The target is microtubule-actin cross-linking factor 1.

Target sequence: GPGGHMANFDFDVWRKKYMRWMNHKKSRVMDFFRRIDKDQDGKITRQEFIDGILASKFPTTKLEMTAVADIFDRDGDGYIDYYEFVAALHP

Starting binder sequence: NRRQRRLKARIARTMERIYNAYEQIIEVRRRMGSSRRGRRIIRRLEARLAVLFAELASAQAQLAVVNAEIRRLRAAGLNPDDYD

Structure prediction before any mutation:
């Protein structure tokens, strides 16, 4: 479907692929990001979010990860509340 | 810093409770579909999620205040643990 100003990026398609992949690996998304969250405050940097998923070998692109990060970096402050990301994976 | 540790623990517990509530919604949908009883259970879980998200936001805000105080003490050359 249309992505508004995120033209061509379809988050619903992306999230379904991501959830299928994580379920296949028997991995909880929350646990994955909790390990990255050094401050244990429920937030990680935008770069940690992108690098973390790319390093996990989920078949995605840096362009797609930039689009996902733009959705969840709501204030544009360079941080991701990853519990909001987890919530969005379960609409 | 004791306050910092307590707030971090509260955030971790709250996040785990949020995750568990989503798992319960998934299981109710699988077991009960769109039944009346299933919808009632999901509404209760969604109400609980709203409370949990508010608790998480509150704990995060309090931790930010504590972290700012720790940064101020360290910039002044002080040990934050002495002011806990």
């Amino acid at each position: 479907g249309p992505g508004g100003h995120m033209a061509n990026f379809d988050f619903d398609v992306w999230r379904k692929k991501y959830m299928r992949w994580m379920n296949h690996k028997k991995s909880r998304v929350m646990d994955f990001f909790r390990r990255i969250d050094k401050d244990q405050d429920g937030k990680i940097t935008r770069q940690e979010f992108i690098d973390g998923i790319l390093a996990s070998k989920f078949p995605t692109t840096k362009l797609e990860m930039t689009a996902v990060a733009d959705i969840f970096d709501r204030d544009g402050d360079g941080y991701i509340d990853y519990y909001e990301f987890v919530a969005a994976l379960h609409p | 810093n004791r306050r910092q540790r307590r707030l971090k623990a509260r955030i971790a517990r709250t996040m785990e409770r949020i995750y568990n509530a989503y798992e319960q919604i998934i299981e109710v949908r699988r077991r009960m579909g769109s039944s009346r009883r299933g919808r009632r259970i999901i509404r209760r879980l969604e109400a609980r999620l709203a409370v949990l998200f508010a608790e998480l936001a509150s704990a995060q805000a309090q931790l930010a205040v504590v972290n700012a105080e720790i940064r101020r003490l360290r910039a002044a050359g002080l040990n934050p643990d002495d002011y806990d």

Every structure and outcome here is a computed prediction, and nothing has been measured.

## Trial 1: positions 11 and 22

The starting binder, our running best, has no reliable placement on the target, so its contacts are unknown. Its first helix receives threonine in place of Ile11 and arginine in place of Tyr22. True or false: these mutations change predicted binding very little.

Result: False; predicted binding deteriorates. Both mutations make the helix more polar, but the variant also lacks a reliable placement, so no contacts explain the loss.

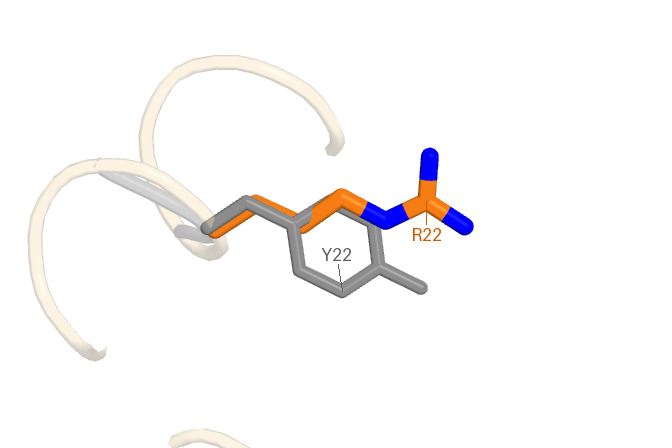
Arginine in place of Tyr22, with old side chains gray, new ones orange and target residues blue in all close-ups, though none of the target is near enough to draw here. Throughout, dashed lines are the polar contacts of just the one model drawn; the text goes by what most predictions agree on, which may be fewer bonds.

## Trial 2: position 29

Which direction does predicted binding move with glutamate in place of Arg29, a charge reversal in the binder's first helix?

Result: Downward. The binder's position remains uncertain, so the drop cannot be tied to any target charge.

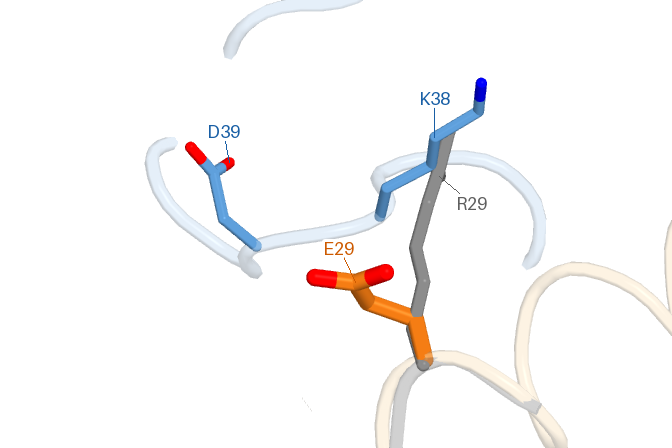
Glutamate in place of Arg29, with the target's Lys38 and Asp39.

## Trial 3: positions 29 and 60

Is predicted binding lower or higher with tryptophan in place of Arg29 and, in the second helix, glutamate in place of Gln60?

Result: Lower. The binder becomes less positive, but without a trustworthy complex the cause stays open.

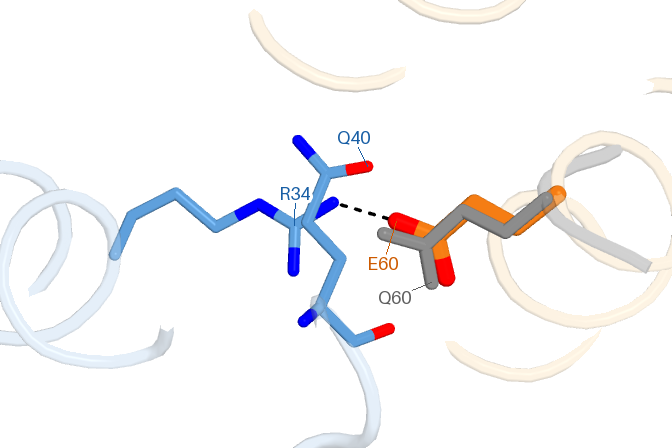
Glutamate in place of Gln60, with the target's Arg34 and Gln40.

## Trial 4: positions 12 and 53

What would you expect threonine in place of Ala12 and tyrosine in place of Phe53, one in each helix, to do to binding, if anything?

Result: Probably nothing; the prediction is about the same. Each mutation adds a hydroxyl group, yet the binder still finds no definite site. The starting design stays the running best.

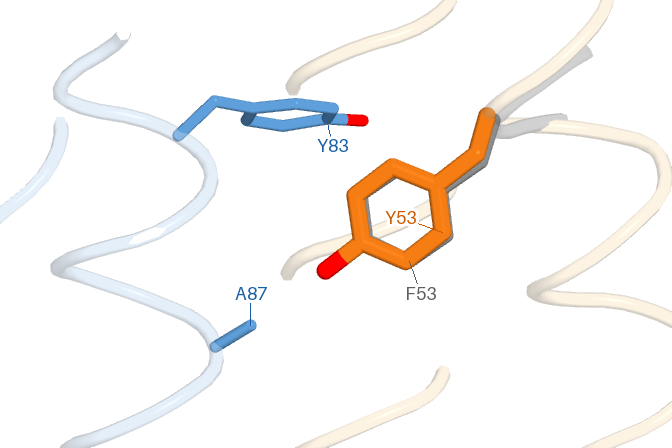
Tyrosine in place of Phe53, with the target's Tyr83 and Ala87.

## Trial 5: positions 16 and 53

What is the net effect on predicted binding of phenylalanine in place of Glu16 and leucine in place of Phe53?

Result: A net loss. The first helix gives up a charge and the second an aromatic ring, but the modelled complex is too uncertain to show which matters.

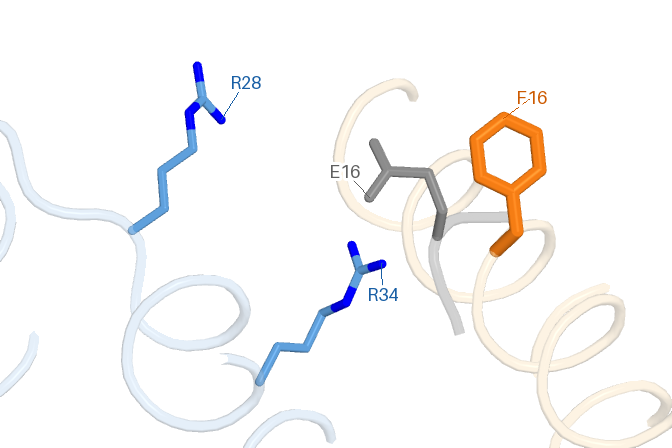
Phenylalanine in place of Glu16, with the target's Arg28 and Arg34.

## Trial 6: positions 11 and 16

True or false: valine in place of Ile11 and threonine in place of Glu16 leave predicted binding nearly unchanged.

Result: False; it deteriorates. Both new residues are beta-branched and less suited to a helix, which may contribute, though there are no dependable contacts to examine.

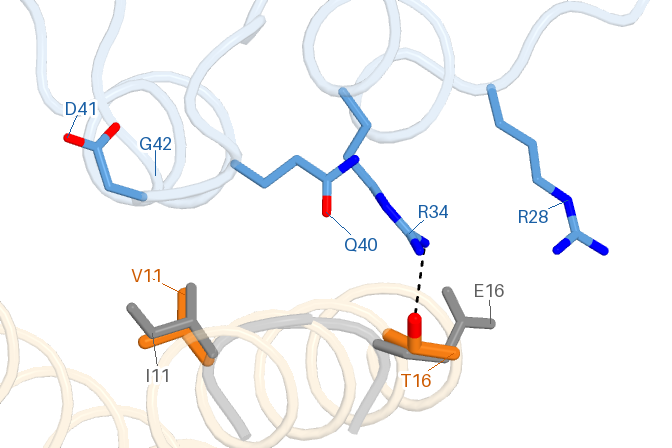
Valine in place of Ile11 and threonine in place of Glu16, with the target's Arg28, Arg34 and Gln40 to Gly42.

## Trial 7: positions 11 and 56

Which way does predicted binding move with valine in place of Ile11 and proline in place of Leu56?

Result: Downward, with the placement still unresolved. Proline lacks the backbone hydrogen a helix relies on and may kink the second helix, but its effect is not separated from valine's.

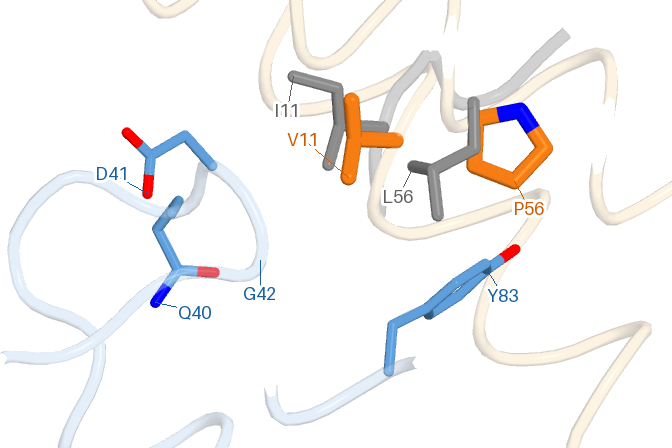
Valine in place of Ile11 and proline in place of Leu56, with the target's Gln40 to Gly42 and Tyr83.

## Trial 8: positions 8 and 19

The first helix receives arginine in place of Lys8 and serine in place of Tyr19, neither of which has known contacts. Is predicted binding lower or higher?

Result: Much higher, and the binder now takes a well-defined position. Arg8 hydrogen-bonds to the backbone of the target's Asp39 and rests against Gln40, while Ser19 hydrogen-bonds to the target's Arg28. Arginine offers more hydrogen-bond donors than lysine, and the small serine may let the helix approach more closely. Neither can be credited alone, and both enter the running best.

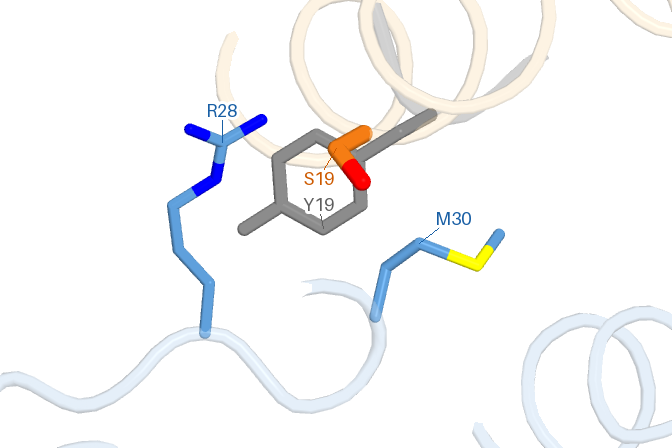
Serine in place of Tyr19, with the target's Arg28 and Met30.

## Trial 9: position 15

Met15, in the binder's first helix, nestles against the target's Met30, Arg34, Gly42 and Tyr82. What would you expect tryptophan in its place to do to binding?

Result: Probably weaken it greatly. The predicted complex loses its definition. A flexible methionine can follow the contours of this enclosed spot, whereas a rigid double ring is likely too bulky.

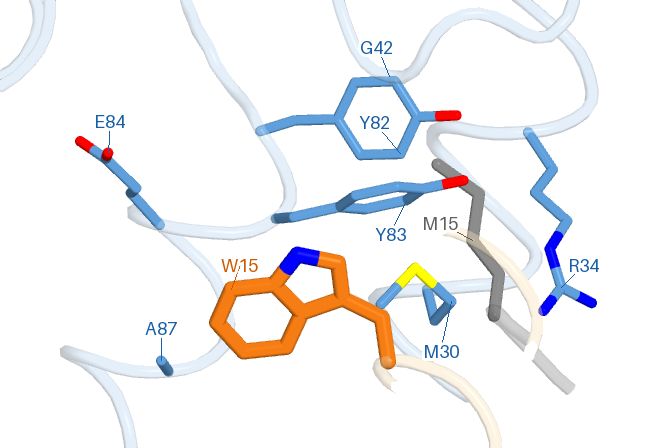
Tryptophan in place of Met15, with target residues including Met30, Arg34, Gly42 and Tyr82.

## Trial 10: positions 56 and 60

In the second helix, Leu56 leans on the target's Tyr83, and Gln60 hydrogen-bonds to the backbone of the target's Asp41. What is the net effect of aspartate in place of Leu56 and arginine in place of Gln60?

Result: A large net loss in predicted binding, leaving no reliable placement. Aspartate is a poor substitute for a hydrophobic contact with a ring, and arginine may crowd the site. Either could be responsible.

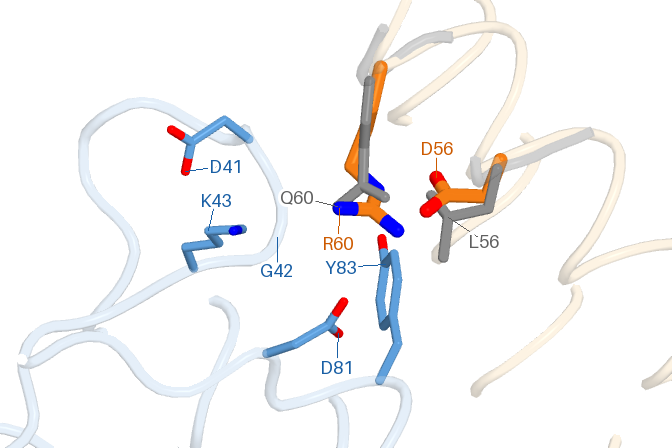
Aspartate in place of Leu56 and arginine in place of Gln60, with target residues including Asp41 and Tyr83.

## Trial 11: positions 56 and 63

Along that helix, Leu56 touches the target's Tyr83 and Leu63 touches its Asp41. True or false: proline in place of Leu56 and glycine in place of Leu63 change predicted binding very little.

Result: False; it deteriorates sharply, and the binder's position becomes uncertain. The pair removes contacting side chains and introduces residues that destabilize helices, so both packing and fold may suffer.

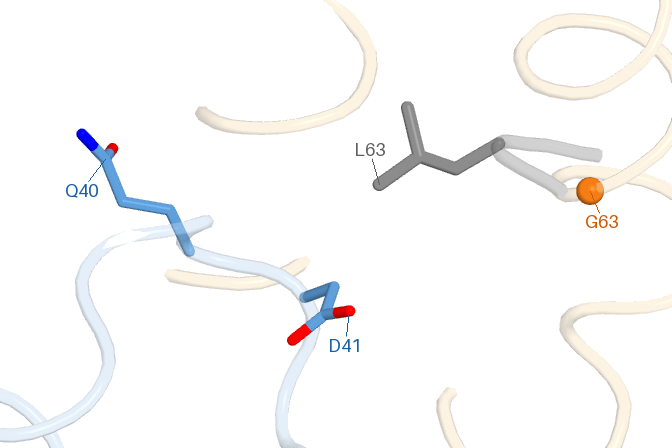
Glycine in place of Leu63, overlaid on the earlier complex, with the target's Gln40 and Asp41.

## Trial 12: positions 16 and 53

The binder's Glu16 forms salt bridges with the target's Arg28 and Arg34, while lying near the like-charged Asp31. The binder's Phe53 sits against the target's Tyr83 and Ala87. Where does predicted binding move with arginine in place of Glu16 and methionine in place of Phe53?

Result: Far downward, and no dependable complex remains. Repulsion from the target's arginines plausibly outweighs any attraction to Asp31, though losing the ring at position 53 may also count.

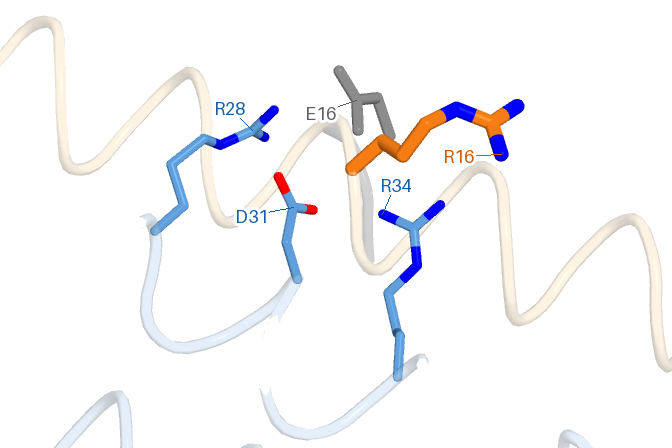
Arginine in place of Glu16, overlaid on the earlier complex, with the target's Arg28, Asp31 and Arg34.

## Trial 13: positions 8 and 22

The binder's Arg8 engages the target's Asp39 backbone and Gln40, and its Tyr22 covers the target's Val86, Ala87 and His90. Is predicted binding lower or higher with tryptophan in place of Arg8 and leucine in place of Tyr22?

Result: Much lower, with the placement again in doubt. Tryptophan probably cannot reproduce arginine's reach to the loop backbone, and leucine offers less surface than tyrosine. Their shares of the loss are unknown.

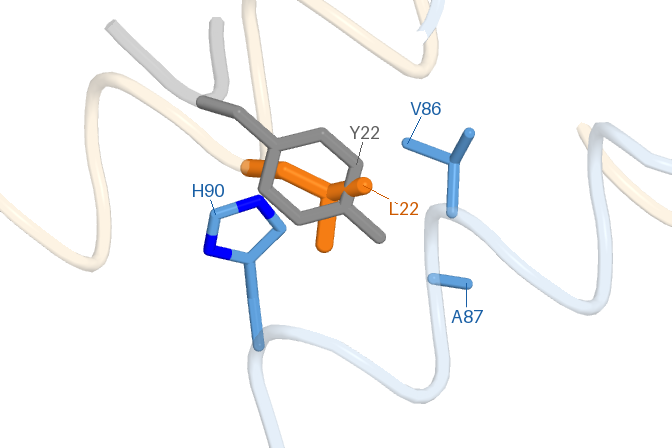
Leucine in place of Tyr22, with the target's Val86, Ala87 and His90.

## Trial 14: position 46

Glu46, in the binder's second helix, makes no lasting contact with the target. What would you expect arginine in its place to do to binding, if anything?

Result: Probably strengthen it greatly. Arg46 hydrogen-bonds to the backbone of the target's His90 and Pro91, at the end of the modelled chain. A long, positive donor likely suits those backbone oxygens, which glutamate would repel. Other contacts shift too: the binder's Phe53 gains the target's Val86, and Arg8 trades its hydrogen bond to Asp39 for one to Gln40. Arg46 joins the running best.

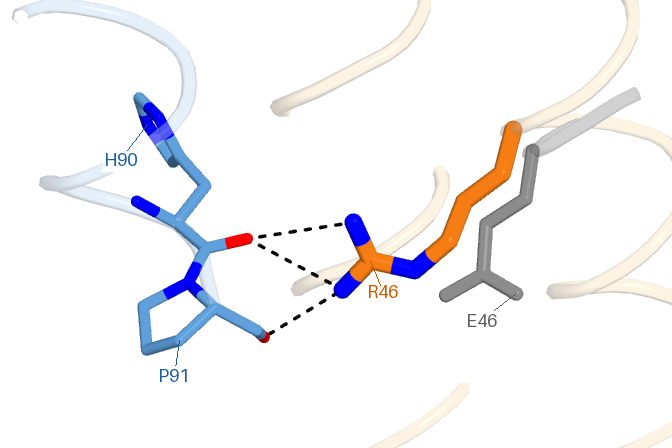
Arginine in place of Glu46, with the target's His90 and Pro91.

## Trial 15: positions 38 and 60

In the second helix, Gly38 has no persistent target contact. Gln60 now touches the target's Asp41, Gly42 and Tyr83 and hydrogen-bonds to Tyr82 and Tyr83. What is the net effect of alanine in place of Gly38 and leucine in place of Gln60?

Result: A net gain in predicted binding, and both are carried forward. Leu60 lies against the target's Asp41 and Tyr83, giving up the hydrogen bonds, while the binder's Arg8 and Ser19 regain theirs to Asp39 and Arg28. Ala38 makes no regular contact. Leucine may suit the tyrosine ring and alanine may steady the helix, but the trial cannot separate them.

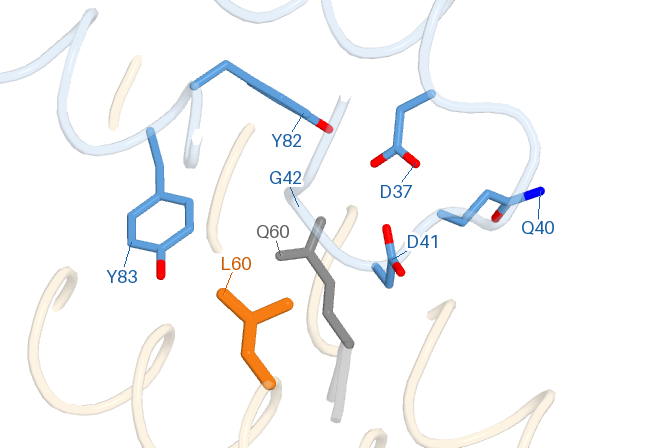
Leucine in place of Gln60, with target residues including Asp41, Gly42, Tyr82 and Tyr83.

## Trial 16: position 11

Ile11, in the first helix, only grazes the target's Gln40. True or false: leucine in its place changes predicted binding very little.

Result: False; it deteriorates. Leu11 reaches the target's Asp41, but the binder's Leu60 loses its contact there. The altered branching may merely displace a useful neighbour.

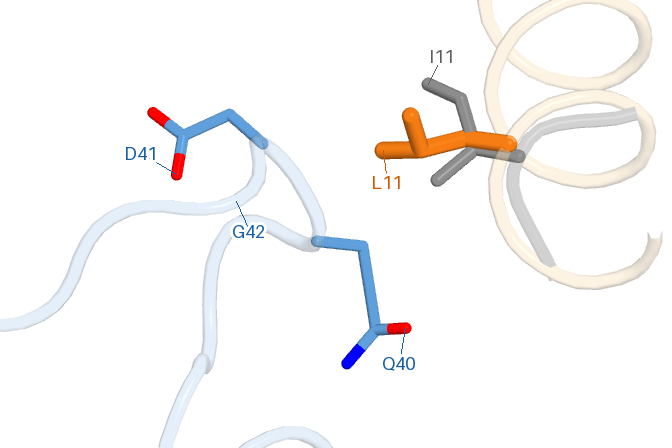
Leucine in place of Ile11, with the target's Gln40, Asp41 and Gly42.

## Trial 17: position 22

The binder's Tyr22 rests on the target's Val86 and His90. Which direction does predicted binding move with phenylalanine in its place?

Result: Downward. Phe22 touches the same residues, so the contacts do not explain the drop. The hydroxyl group seems to matter, although no hydrogen bond from it to the target is seen.

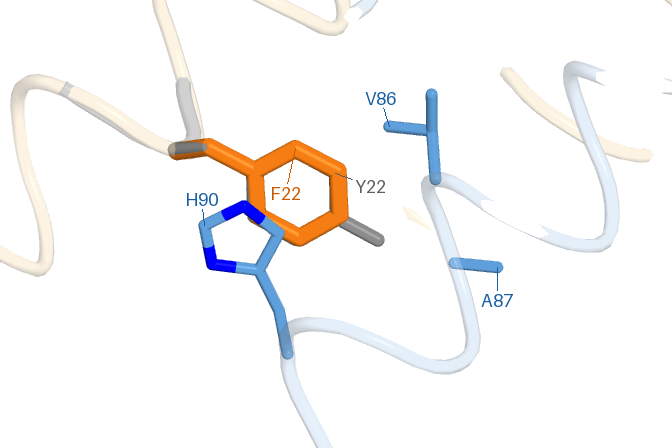
Phenylalanine in place of Tyr22, with the target's Val86, Ala87 and His90.

## Trial 18: positions 22 and 56

In the running best, Tyr22 meets the target's Val86 and His90, and Leu56 meets its Tyr83. Is predicted binding lower or higher with phenylalanine in place of Tyr22 and methionine in place of Leu56?

Result: Much lower. Met56 still touches the target's Tyr83, Phe22 adds Ala87, and the binder's Ile26 reaches His90, so lost contacts are not the explanation. Since Phe22 alone costs less, methionine appears to deepen the loss, perhaps because it is more flexible than leucine.

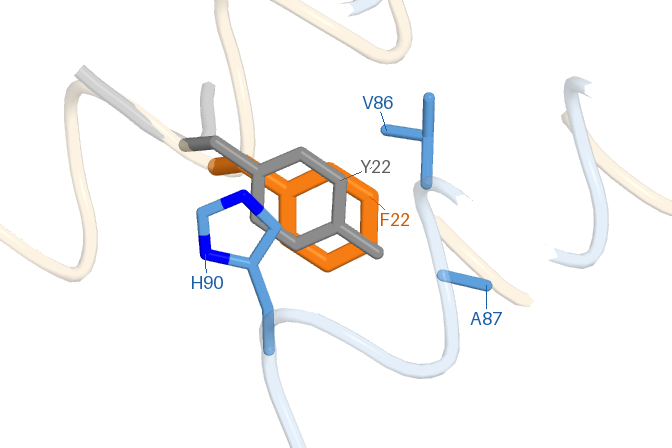
Phenylalanine in place of Tyr22 in the double mutant, with the target's Val86, Ala87 and His90.

## Trial 19: position 60

The binder's Leu60 sits against the target's Asp41 and Tyr83. What would you expect tyrosine in its place to do to binding?

Result: Probably weaken it greatly. Tyr60 touches the target's Asp41 and Gly42 but leaves Tyr83. On the binder's other helix, Arg8 and Ser19 lose their hydrogen bonds to Asp39 and Arg28, although Arg29 gains one to the target's Pro91 backbone. The larger ring likely nudges the whole binder out of position.

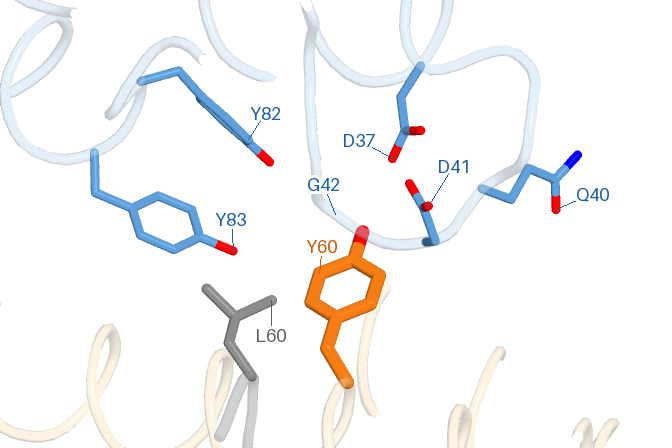
Tyrosine in place of Leu60, with target residues including Asp41, Gly42, Tyr82 and Tyr83.

## What the predictions favor

The best design comes from trial 15 and carries Arg8, Ser19, Ala38, Arg46 and Leu60. Its interface is confidently modelled, and it is predicted to bind far better than the start.

Final binder sequence: NRRQRRLRARIARTMERISNAYEQIIEVRRRMGSSRRARRIIRRLRARLAVLFAELASALAQLAVVNAEIRRLRAAGLNPDDYD

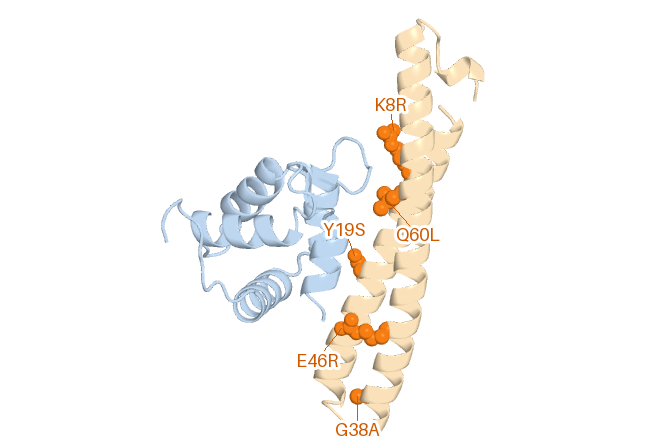
The final complex, with the target pale blue, the binder pale orange and side chains that differ from the start as orange spheres.

The predictions favor a largely hydrophobic centre. The binder's flexible Met15 fits against the target's Met30, Arg34 and Tyr82, with Ile18 also on Met30. Its Tyr22 covers the target's Val86 and His90, and its Phe53 covers Tyr83 and Ala87. The binder's leucines at 56, 60 and 63 span the target's Tyr83 and Asp41.

Around that centre they favor polar partners. The binder's Arg8 and Arg46 donate hydrogen bonds to the target's backbone, at Asp39 and at His90 and Pro91 respectively. The target's Arg28 is met by the binder's small Ser19 and acidic Glu16 and Glu23.

They disfavor large rings at binder positions 15 and 60, and even conservative replacements of Ile11 or Tyr22. On the weaker evidence of paired mutations, they also argue against replacing Leu56, putting a positive charge at position 16, or placing proline or glycine along the second helix's contact face.